# A nanobody interface built around a helical arginine

An arginine projected from a helix near the N terminus of the target, a polymerase nucleotidyl transferase domain-containing protein from Verrucomicrobiota. It offered the binder, a 122-residue nanobody, both a charged tip to pair with and a long stem to pack against.

Target sequence: MQLKDHIPVAYARRLAHSIGRYLKDRYGATKVLLFGSLTLGAYNPDFSDIDVYFEGVREELVASAMADCRRNFGERDSMGRKRIDYVQAEHLAPEQRDRISKVGEEI

Starting nanobody: QVQLQESGGGLVQAGGSLRLSCAVSGSTVSDLAMDWYRQAPGKQRELVASLAEGFPIEYADSVKGRFTITRDNAKNTVYLQMNSLKPEDTAVYYCHADPLPGDTGRILENYWGQGTQVTVSS

Predicted structure:
């Protein structure tokens, strides 16, 4: 799926919530957070990405979960820019995981 | 295809009220996420209010308690009731619509109205 080049803030937030619901319901994610520019008031609809942190998906299912998310919700716009950043908690350095967990918005 | 027509803008004194309307054609309003944005000269377009089935209604902090977004399914129309207007509310107001996420597994399009000018005099 290809995303639009202009992604208004309300649409971006609804998309993040839909991703979170999907990961929890279909893949058993235990926590999904929105973070980055959307939560910091610095979001630009023409080029900012949507940062979605997830944890608790069983490792053997993560590749399938990411493939399904990219198929159902997208990743890149028509300019080839990554507009959704799917961030698996288990791949982050411990300090990054702790920072996002403290300041991220639960979705 | 989907078309949005705003109306109800105009000149109003500070403390006054206006109701903006956004008539939708080419789709059923309840199948869409419906938003209001505004843009003042020299500023970025900013979200004012958002209404989508299955999601919380959202308002910009600067308008909370003064503005109310509503939907009339029978008239296929979304409204923005604007009370206690301030000069800083002066902007072009745009209706915006998009398909609800997850409905088709595809994110195809968003739609903008032409905009309606709201001018609040002190």
């Amino acid at each position: 799926m290809q995303l639009k080049d202009h992604i208004p803030v309300a649409y971006a937030r609804r998309l993040a919530h839909s991703i979170g619901r999907y990961l929890k319901d279909r893949y058993g994610a235990t926590k999904v957070l929105l973070f980055g520019s959307l939560t910091l008031g610095a979001y630009n609809p023409d080029f900012s990405d949507i940062d979605v942190y997830f944890e608790g998906v069983r490792e053997e299912l993560v590749a399938s979960a990411m493939a399904d998310c990219r198929r159902n919700f997208g990743e890149r716009d028509s300019m080839g820019r990554k507009r959704i950043d799917y961030v698996q908690a288990e791949h982050l350095a411990p300090e990054q995981r702790d920072r996002i967990s403290k300041v991220g918005e639960e979705i | 295809q989907v078309q949005l027509q705003e109306s109800g803008g105009g000149l109003v004194q500070a403390g006054g009220s206006l109701r903006l309307s956004c008539a939708v054609s080419g789709s059923t309003v309840s199948d869409l996420a419906m938003d209001w944005y505004r843009q003042a000269p020299g500023k970025q377009r900013e979200l004012v209010a958002s209404l989508a089935e299955g999601f919380p209604i959202e308002y910009a902090d600067s308008v909370k308690g003064r503005f109310t977004i509503t939907r009339d399914n029978a008239k296929n129309t979304v409204y923005l009731q604007m009370n206690s207007l301030k000069p800083e509310d002066t902007a072009v107001y745009y209706c915006h619509a998009d398909p609800l996420p997850g409905d088709t597994g595809r994110i195809l399009e968003n739609y903008w109205g032409q905009g309606t000018q709201v001018t609040v005099s002190s």

All structures and outcomes here came from computational prediction, and none was measured. Numbering ran sequentially along each chain, with no antibody scheme applied.

In the starting model this arginine, Arg14, formed salt bridges with the nanobody's Asp35 and Asp98 and a hydrogen bond with its Ser50, while binder residues Ala33, Phe55 and Pro101 surrounded it. The framework covered the target's Pro8, Val9 and Ala10, and CDR3 reached its His6, Tyr11 and Phe73. Each variant was made from the best design so far, the incumbent, and compared with it.

## The Arg14 pocket and its flanks

Versus the starting design, F55L/P101V was predicted to bind worse. Phe55 in CDR2 and Pro101 in CDR3 had both rested against the target's Arg14, and each ring gave way to a branched aliphatic side chain. The variant had no reliable placement on the target, and the effects of the two substitutions could not be separated.

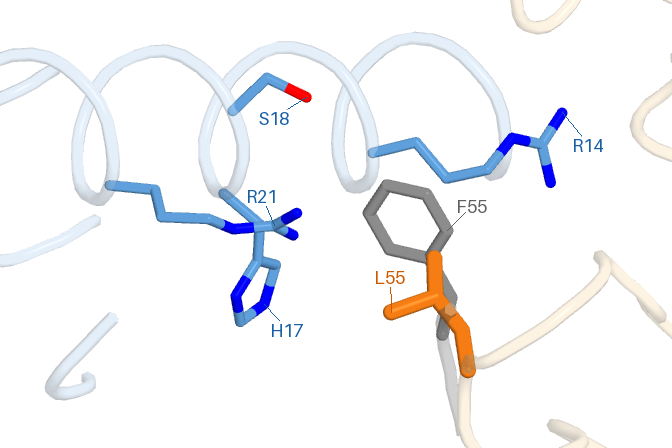
F55L overlaid on the earlier pose, with the old side chain gray, the new one orange, and target Arg14, His17, Ser18 and Arg21 blue. Dashes in these pictures mark polar contacts in a single prediction; a bond that most other predictions lack is treated as absent in the text.

With D35P, predicted binding deteriorated relative to the incumbent. Proline removed the CDR1 carboxylate that had paired with the target's Arg14, and it also restricted the backbone. The model settled on no clear pose, but the missing charge was a plausible cause.

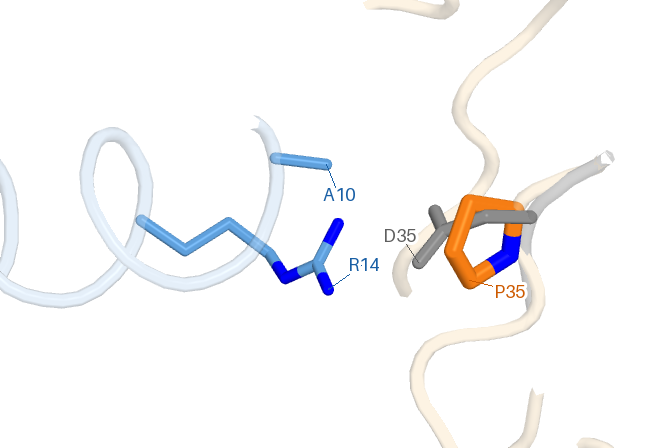
D35P overlaid on the earlier pose, beside target Ala10 and Arg14.

Modelled engagement of the target by the A33W/N110Y variant waned. Ala33 in CDR1 had lain against the target's Arg14, and Asn110 in CDR3 had hydrogen-bonded to the backbone of target His6. Either aromatic replacement might have been too bulky, although the predicted complex was too uncertain to show this.

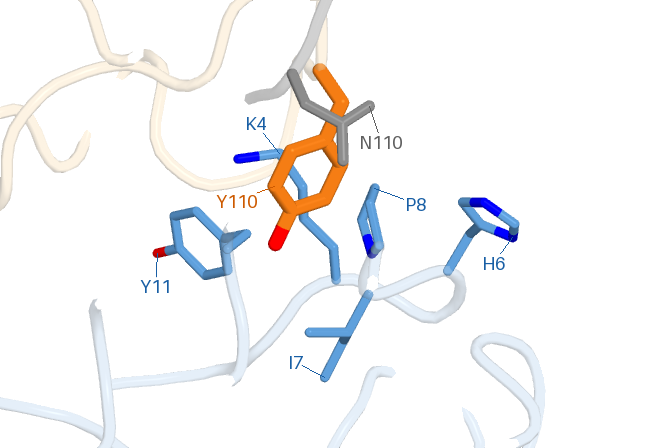
N110Y overlaid on the earlier pose, near target Lys4, His6, Pro8 and Tyr11.

The F55L form of the binder was expected to grip the target less tightly. Here the CDR2 substitution stood alone and was enough to leave the pose unresolved. Leucine kept the position hydrophobic, so the flat phenyl ring probably mattered for its shape, which suits packing along an arginine such as the target's Arg14.

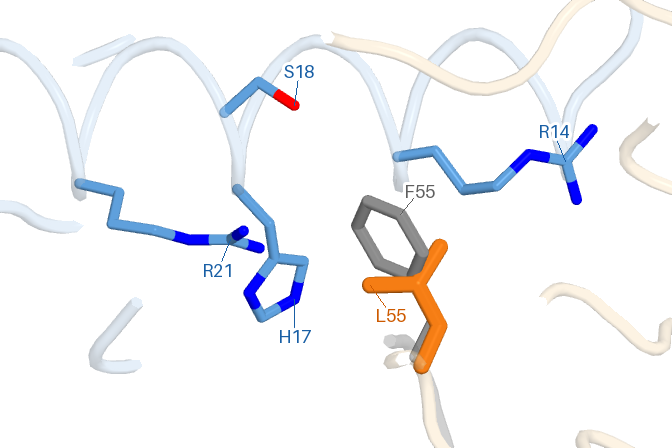
F55L alone on the earlier pose, with target Arg14, His17, Ser18 and Arg21.

D35V weakened predicted binding, and no dependable pose emerged. Valine fits a β-strand far more readily than proline does, yet it likewise could not form a salt bridge with the target's Arg14. The two results together pointed to loss of the carboxylate as the shared problem.

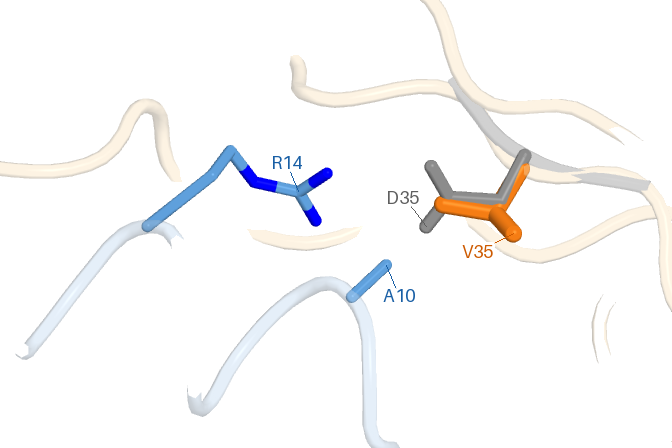
D35V overlaid on the earlier pose, beside target Ala10 and Arg14.

Versus the incumbent, D35G/F55N bound worse in the prediction. Glycine removed an acidic partner of the target's Arg14, while asparagine replaced an aromatic neighbour with a small amide. The new contacts could not be read, but the result agreed with the single substitutions at both positions.

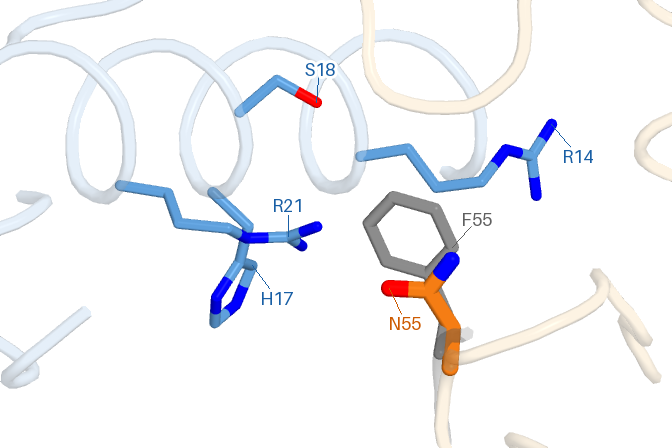
F55N overlaid on the earlier pose, with target Arg14, His17, Ser18 and Arg21.

## CDR3 and the edges of the site

For I107W/E109Q, computed binding deteriorated against the incumbent. In CDR3, Ile107 had leaned on the target's Phe73, whereas Glu109 had no consistent partner. The larger indole or the lost charge could have disturbed the loop, but without a trustworthy pose the cause remained open.

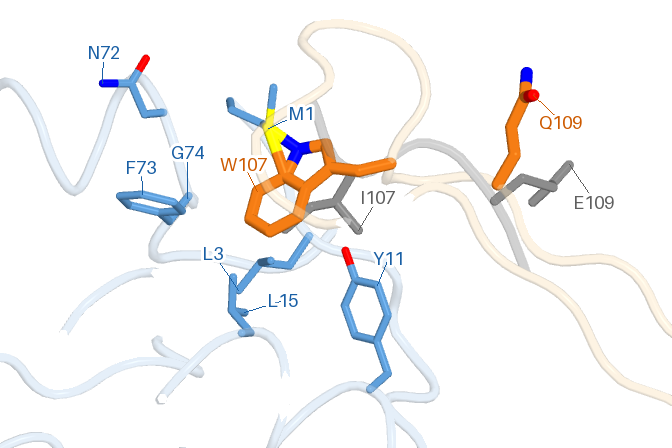
I107W/E109Q with target residues including Met1, Tyr11, Leu15, Asn72 and Phe73.

Engagement by the P101Y variant was predicted to wane. Pro101 had supplied a compact surface against the target's Arg14 while limiting the flexibility of CDR3. Tyrosine, larger and less constraining, may have compromised either role; the model gave it no definite placement.

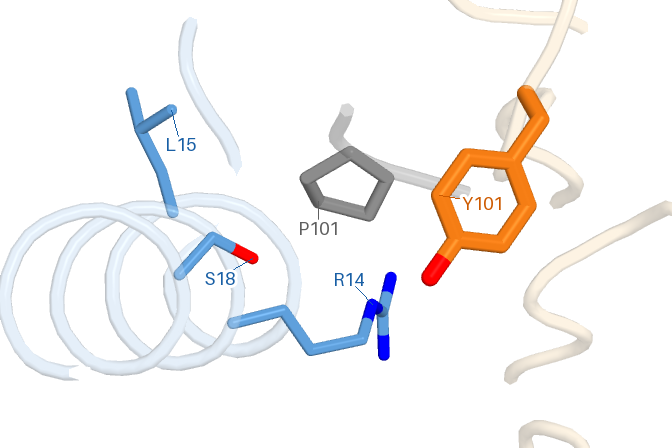
P101Y overlaid on the earlier pose, beside target Arg14, Leu15 and Ser18.

The G54W/E109V form was modelled as gripping less tightly. Gly54 in CDR2 had only grazed the target's Arg21, and the binder's Glu109 had made no lasting contact, so lost interactions explained little. The pose was uncertain, and the starting design remained the incumbent.

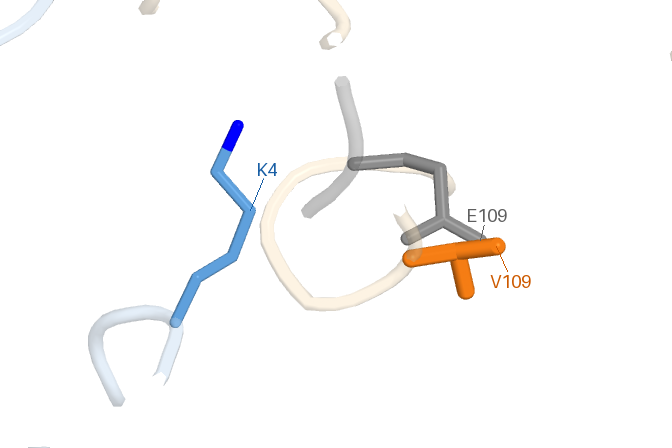
E109V shown with target Lys4.

A33G/N110E greatly improved predicted binding and became the incumbent. Where Asn110 had hydrogen-bonded to the backbone of target His6, Glu110 formed a salt bridge with the target's Lys4 and lay against its Pro8. Gly33, lacking alanine's methyl group, now hardly met target Arg14.

The whole nanobody also shifted. Its Phe55 and Pro56 came against target His17 and its Asp35 against target Ala10, while its Tyr37 left target Pro8. The new charge pair and the extra room near the arginine might both have favored this seating, so neither substitution could take sole credit.

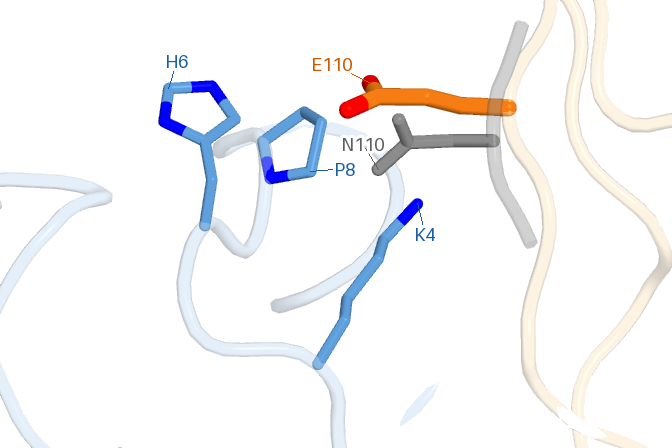
N110E with target Lys4, His6 and Pro8.

Versus this new incumbent, P99N was predicted to bind better, and it was carried forward. CDR3 residue 99 only brushed the target's Tyr11, both before and after. Further along the loop, however, Asp103 gained packing against target Tyr22 and Phe73 and a backbone hydrogen bond with target Asn72, although Glu110 lost its bridge to target Lys4. Removing the proline probably let the loop settle differently, an example of a substitution acting at a distance.

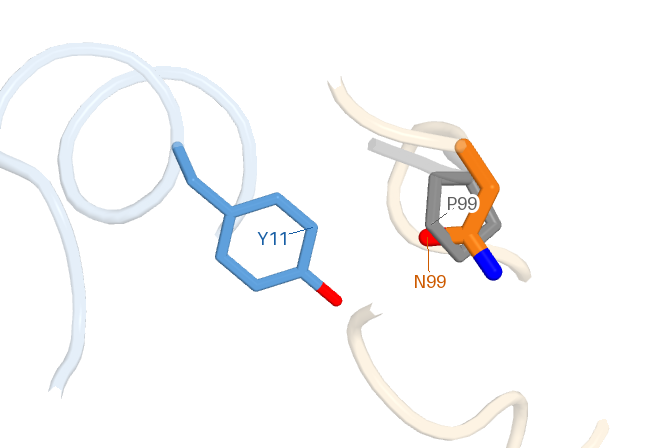
P99N beside target Tyr11.

## The helix face and the N-terminal loop

With G54R/L108I, predicted binding deteriorated relative to the incumbent. Arg54 in CDR2 made a backbone hydrogen bond with the target's Arg21 but brought like charges close together. Ile108 in CDR3 kept leucine's packing against target Lys4 and Tyr11, yet lost the backbone hydrogen bond to that lysine. The binder's Glu110 regained its salt bridge, while its Asp103 lost the contacts it had recently acquired. Repulsion and loop rearrangement were both possible causes.

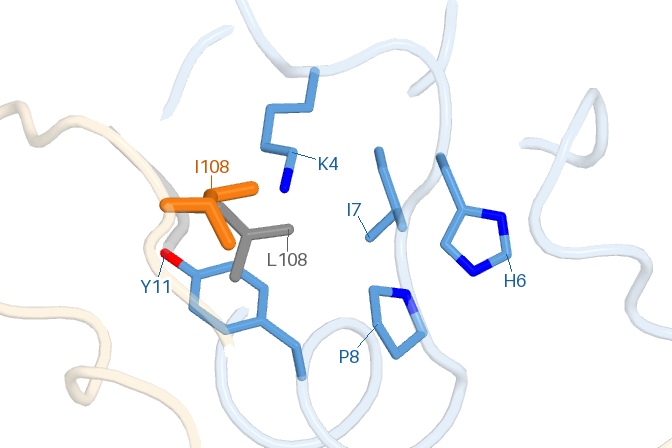
L108I with target Lys4, His6, Ile7, Pro8 and Tyr11.

Computed engagement by the F55Y/D98Q variant waned sharply. Tyr55 preserved the packing against target Arg14 and His17 and added a hydrogen bond to target Ser18. Gln98 in CDR3 stayed against target Tyr11 and hydrogen-bonded to its backbone, but the salt bridge from this position to Arg14 was gone, as were the contacts of the binder's Asp103. New hydrogen bonds apparently could not replace the charge pair, though the tyrosine might also have contributed to the loss.

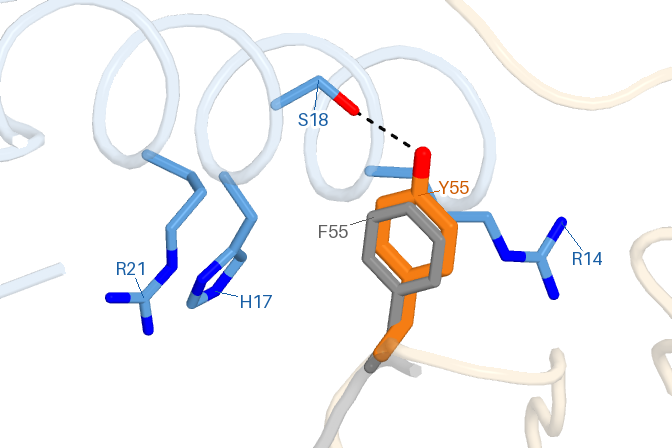
F55Y with target Arg14, His17, Ser18 and Arg21.

The G102D/E110D form was predicted to grip the target more tightly, and it became the incumbent. Glu110 had been resting on target Pro8; the shorter Asp110 instead formed a salt bridge with target Lys4, while the binder's Leu108 lost its backbone hydrogen bond to that lysine. Asp102, like the glycine before it, only skimmed target Asn72 and Phe73. The restored bridge was the more visible explanation, but neither CDR3 substitution was tested alone.

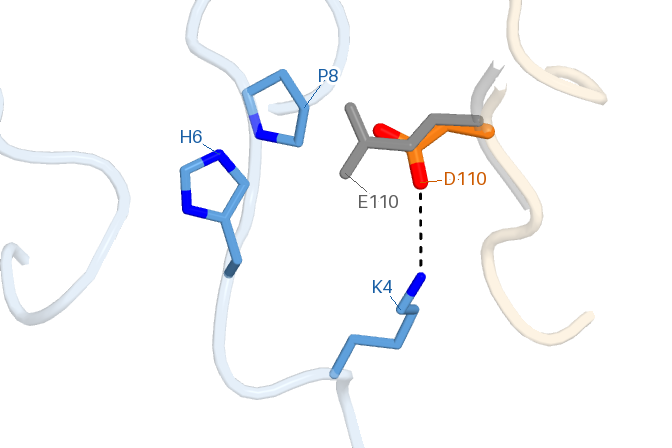
E110D with target Lys4, His6 and Pro8.

## Around the target's aromatic side chains

F55L/D103I weakened modelled binding. Leu55 still met target Arg14 and His17, and Ile103 still met target Tyr22 and Phe73. The losses fell on their neighbours in the binder: Gly54 and Gly105 gave up backbone hydrogen bonds to target Arg21 and Asn72, respectively, and Pro56 left target His17. Because F55L had already fared poorly alone, the result said little about isoleucine at 103.

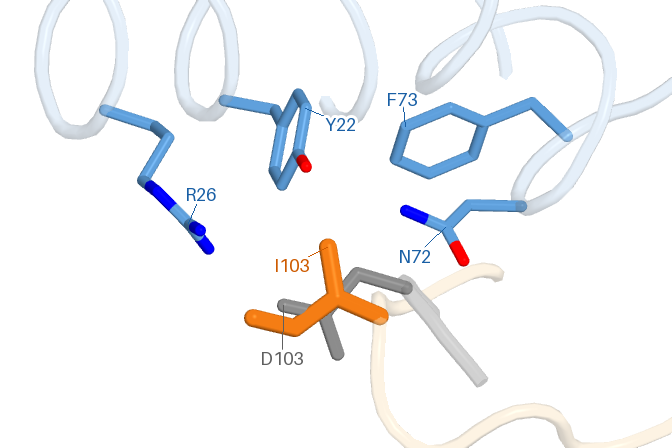
D103I with target Tyr22, Arg26, Asn72 and Phe73.

Versus the incumbent, P101D was predicted to bind far worse. Pro101 had by now nestled among the target's Tyr11, Arg14 and Leu15, whereas aspartate held no stable contact. The binder's Pro56 and Asp103 also lost their packing, and new contacts from its Arg106 and Ile107 to target Met1 and Tyr11 did not compensate. Despite the nearby arginine, this largely nonpolar niche seemed ill suited to a carboxylate.

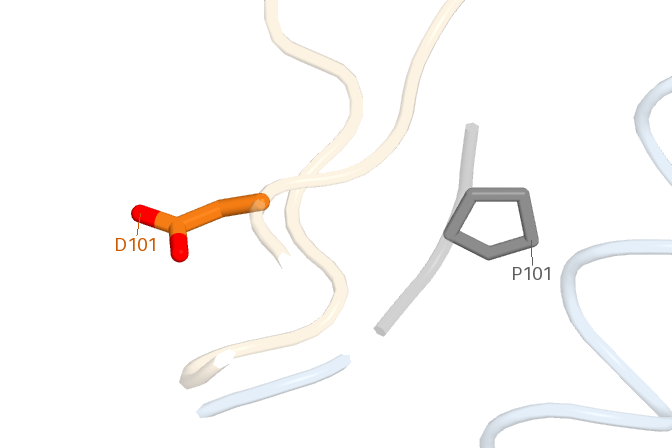
P101D with the old binder overlaid on the new pose and no target residue near enough to draw.

With D98F/T104I, computed binding deteriorated severely. Phe98 spread across target Pro8, Ala10 and Tyr11 but could not pair with target Arg14, and Ile104 in CDR3 remained as peripheral as the threonine had been. The nanobody shifted, bringing its Tyr37 to target His6 and its Phe55 to target Arg13, and its Asp35 lost the bridge to Arg14 as well. Added hydrophobic contact appeared a poor exchange for the arginine's acidic partners.

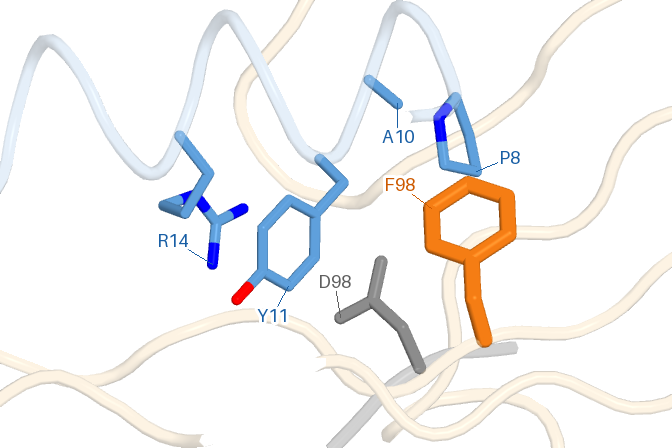
D98F with target Pro8, Ala10, Tyr11 and Arg14.

Predicted engagement by the P101R/G105K variant fell steeply. Pro101 had filled the niche beside target Arg14, and Gly105 had made a main-chain hydrogen bond with target Asn72. Long cationic side chains might have crowded CDR3 or repelled this basic surface, but no credible pose was available to confirm either idea.

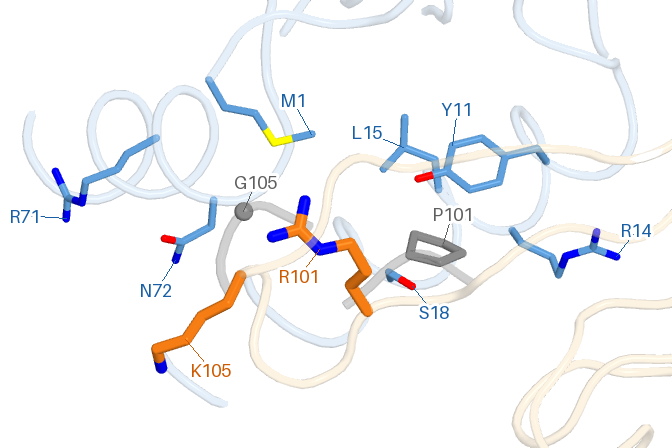
P101R/G105K overlaid on the earlier pose, with target residues including Tyr11, Arg14, Leu15, Arg71 and Asn72.

The L108I form was expected to grip the target less tightly. Isoleucine kept contact with target Tyr11 but exchanged target Lys4 for Met1. The framework's Trp112 gained packing against target Pro8, while Gly105 in CDR3 lost its hydrogen bond to target Asn72. Since G54R/L108I had also disturbed contacts along this loop, branching closer to the backbone probably altered its conformation.

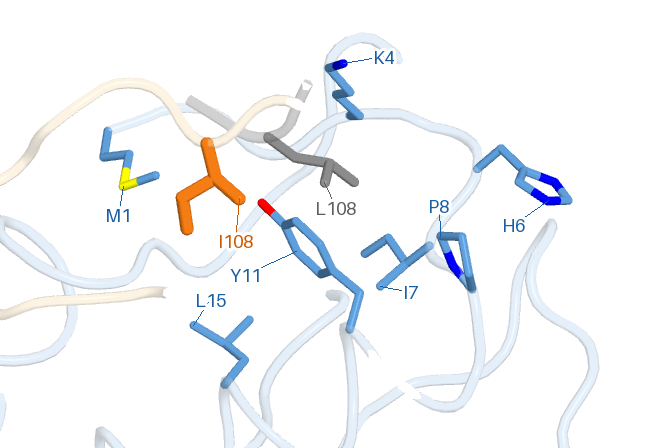
L108I with target residues including Met1, Lys4, Pro8 and Tyr11.

## The assembled interface

The best design carried A33G/P99N/G102D/N110D, with position 110 having passed through glutamate. Its interface was modelled with confidence, and it was predicted to bind far better than the starting nanobody.

Final sequence: QVQLQESGGGLVQAGGSLRLSCAVSGSTVSDLGMDWYRQAPGKQRELVASLAEGFPIEYADSVKGRFTITRDNAKNTVYLQMNSLKPEDTAVYYCHADNLPDDTGRILEDYWGQGTQVTVSS

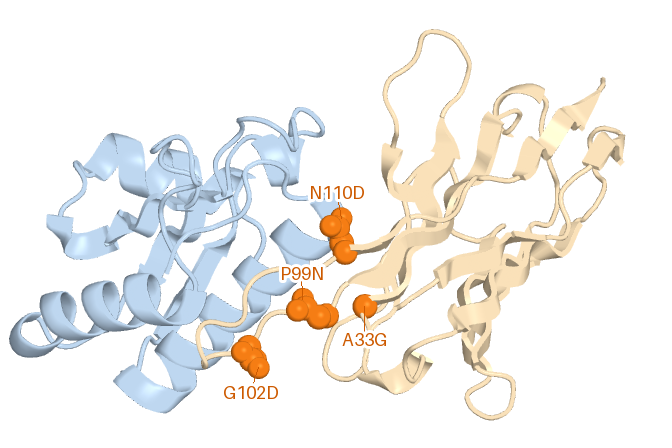
The final complex, with the target pale blue, the binder pale orange, and side chains that differ from the start as orange spheres.

The predictions favored a binder that enclosed the target's Arg14 with aspartates at 35 and 98, a phenyl ring at 55 and a compact proline at 101. Toward the target's N terminus, they favored an acidic residue at 110 for its Lys4 and leucine at 108 against its Lys4 and Tyr11. Asparagine was preferred to proline at 99, apparently by helping CDR3 reach target Tyr22, Asn72 and Phe73. Glycine at 33 and aspartate at 102 accompanied gains but were never isolated. Further support came from binder residues that were never varied: Tyr37, Leu47 and His96 over target Pro8 to Ala10, Pro56 on target His17, and Glu58 paired with target Arg13.

The predictions argued against removing either acidic partner of Arg14, replacing the binder's Pro101, or assuming that hydrophobic swaps such as F55L and L108I were harmless. Bulky or cationic residues at binder positions 33, 54, 105 and 107 also looked best avoided, although that evidence came only from paired substitutions.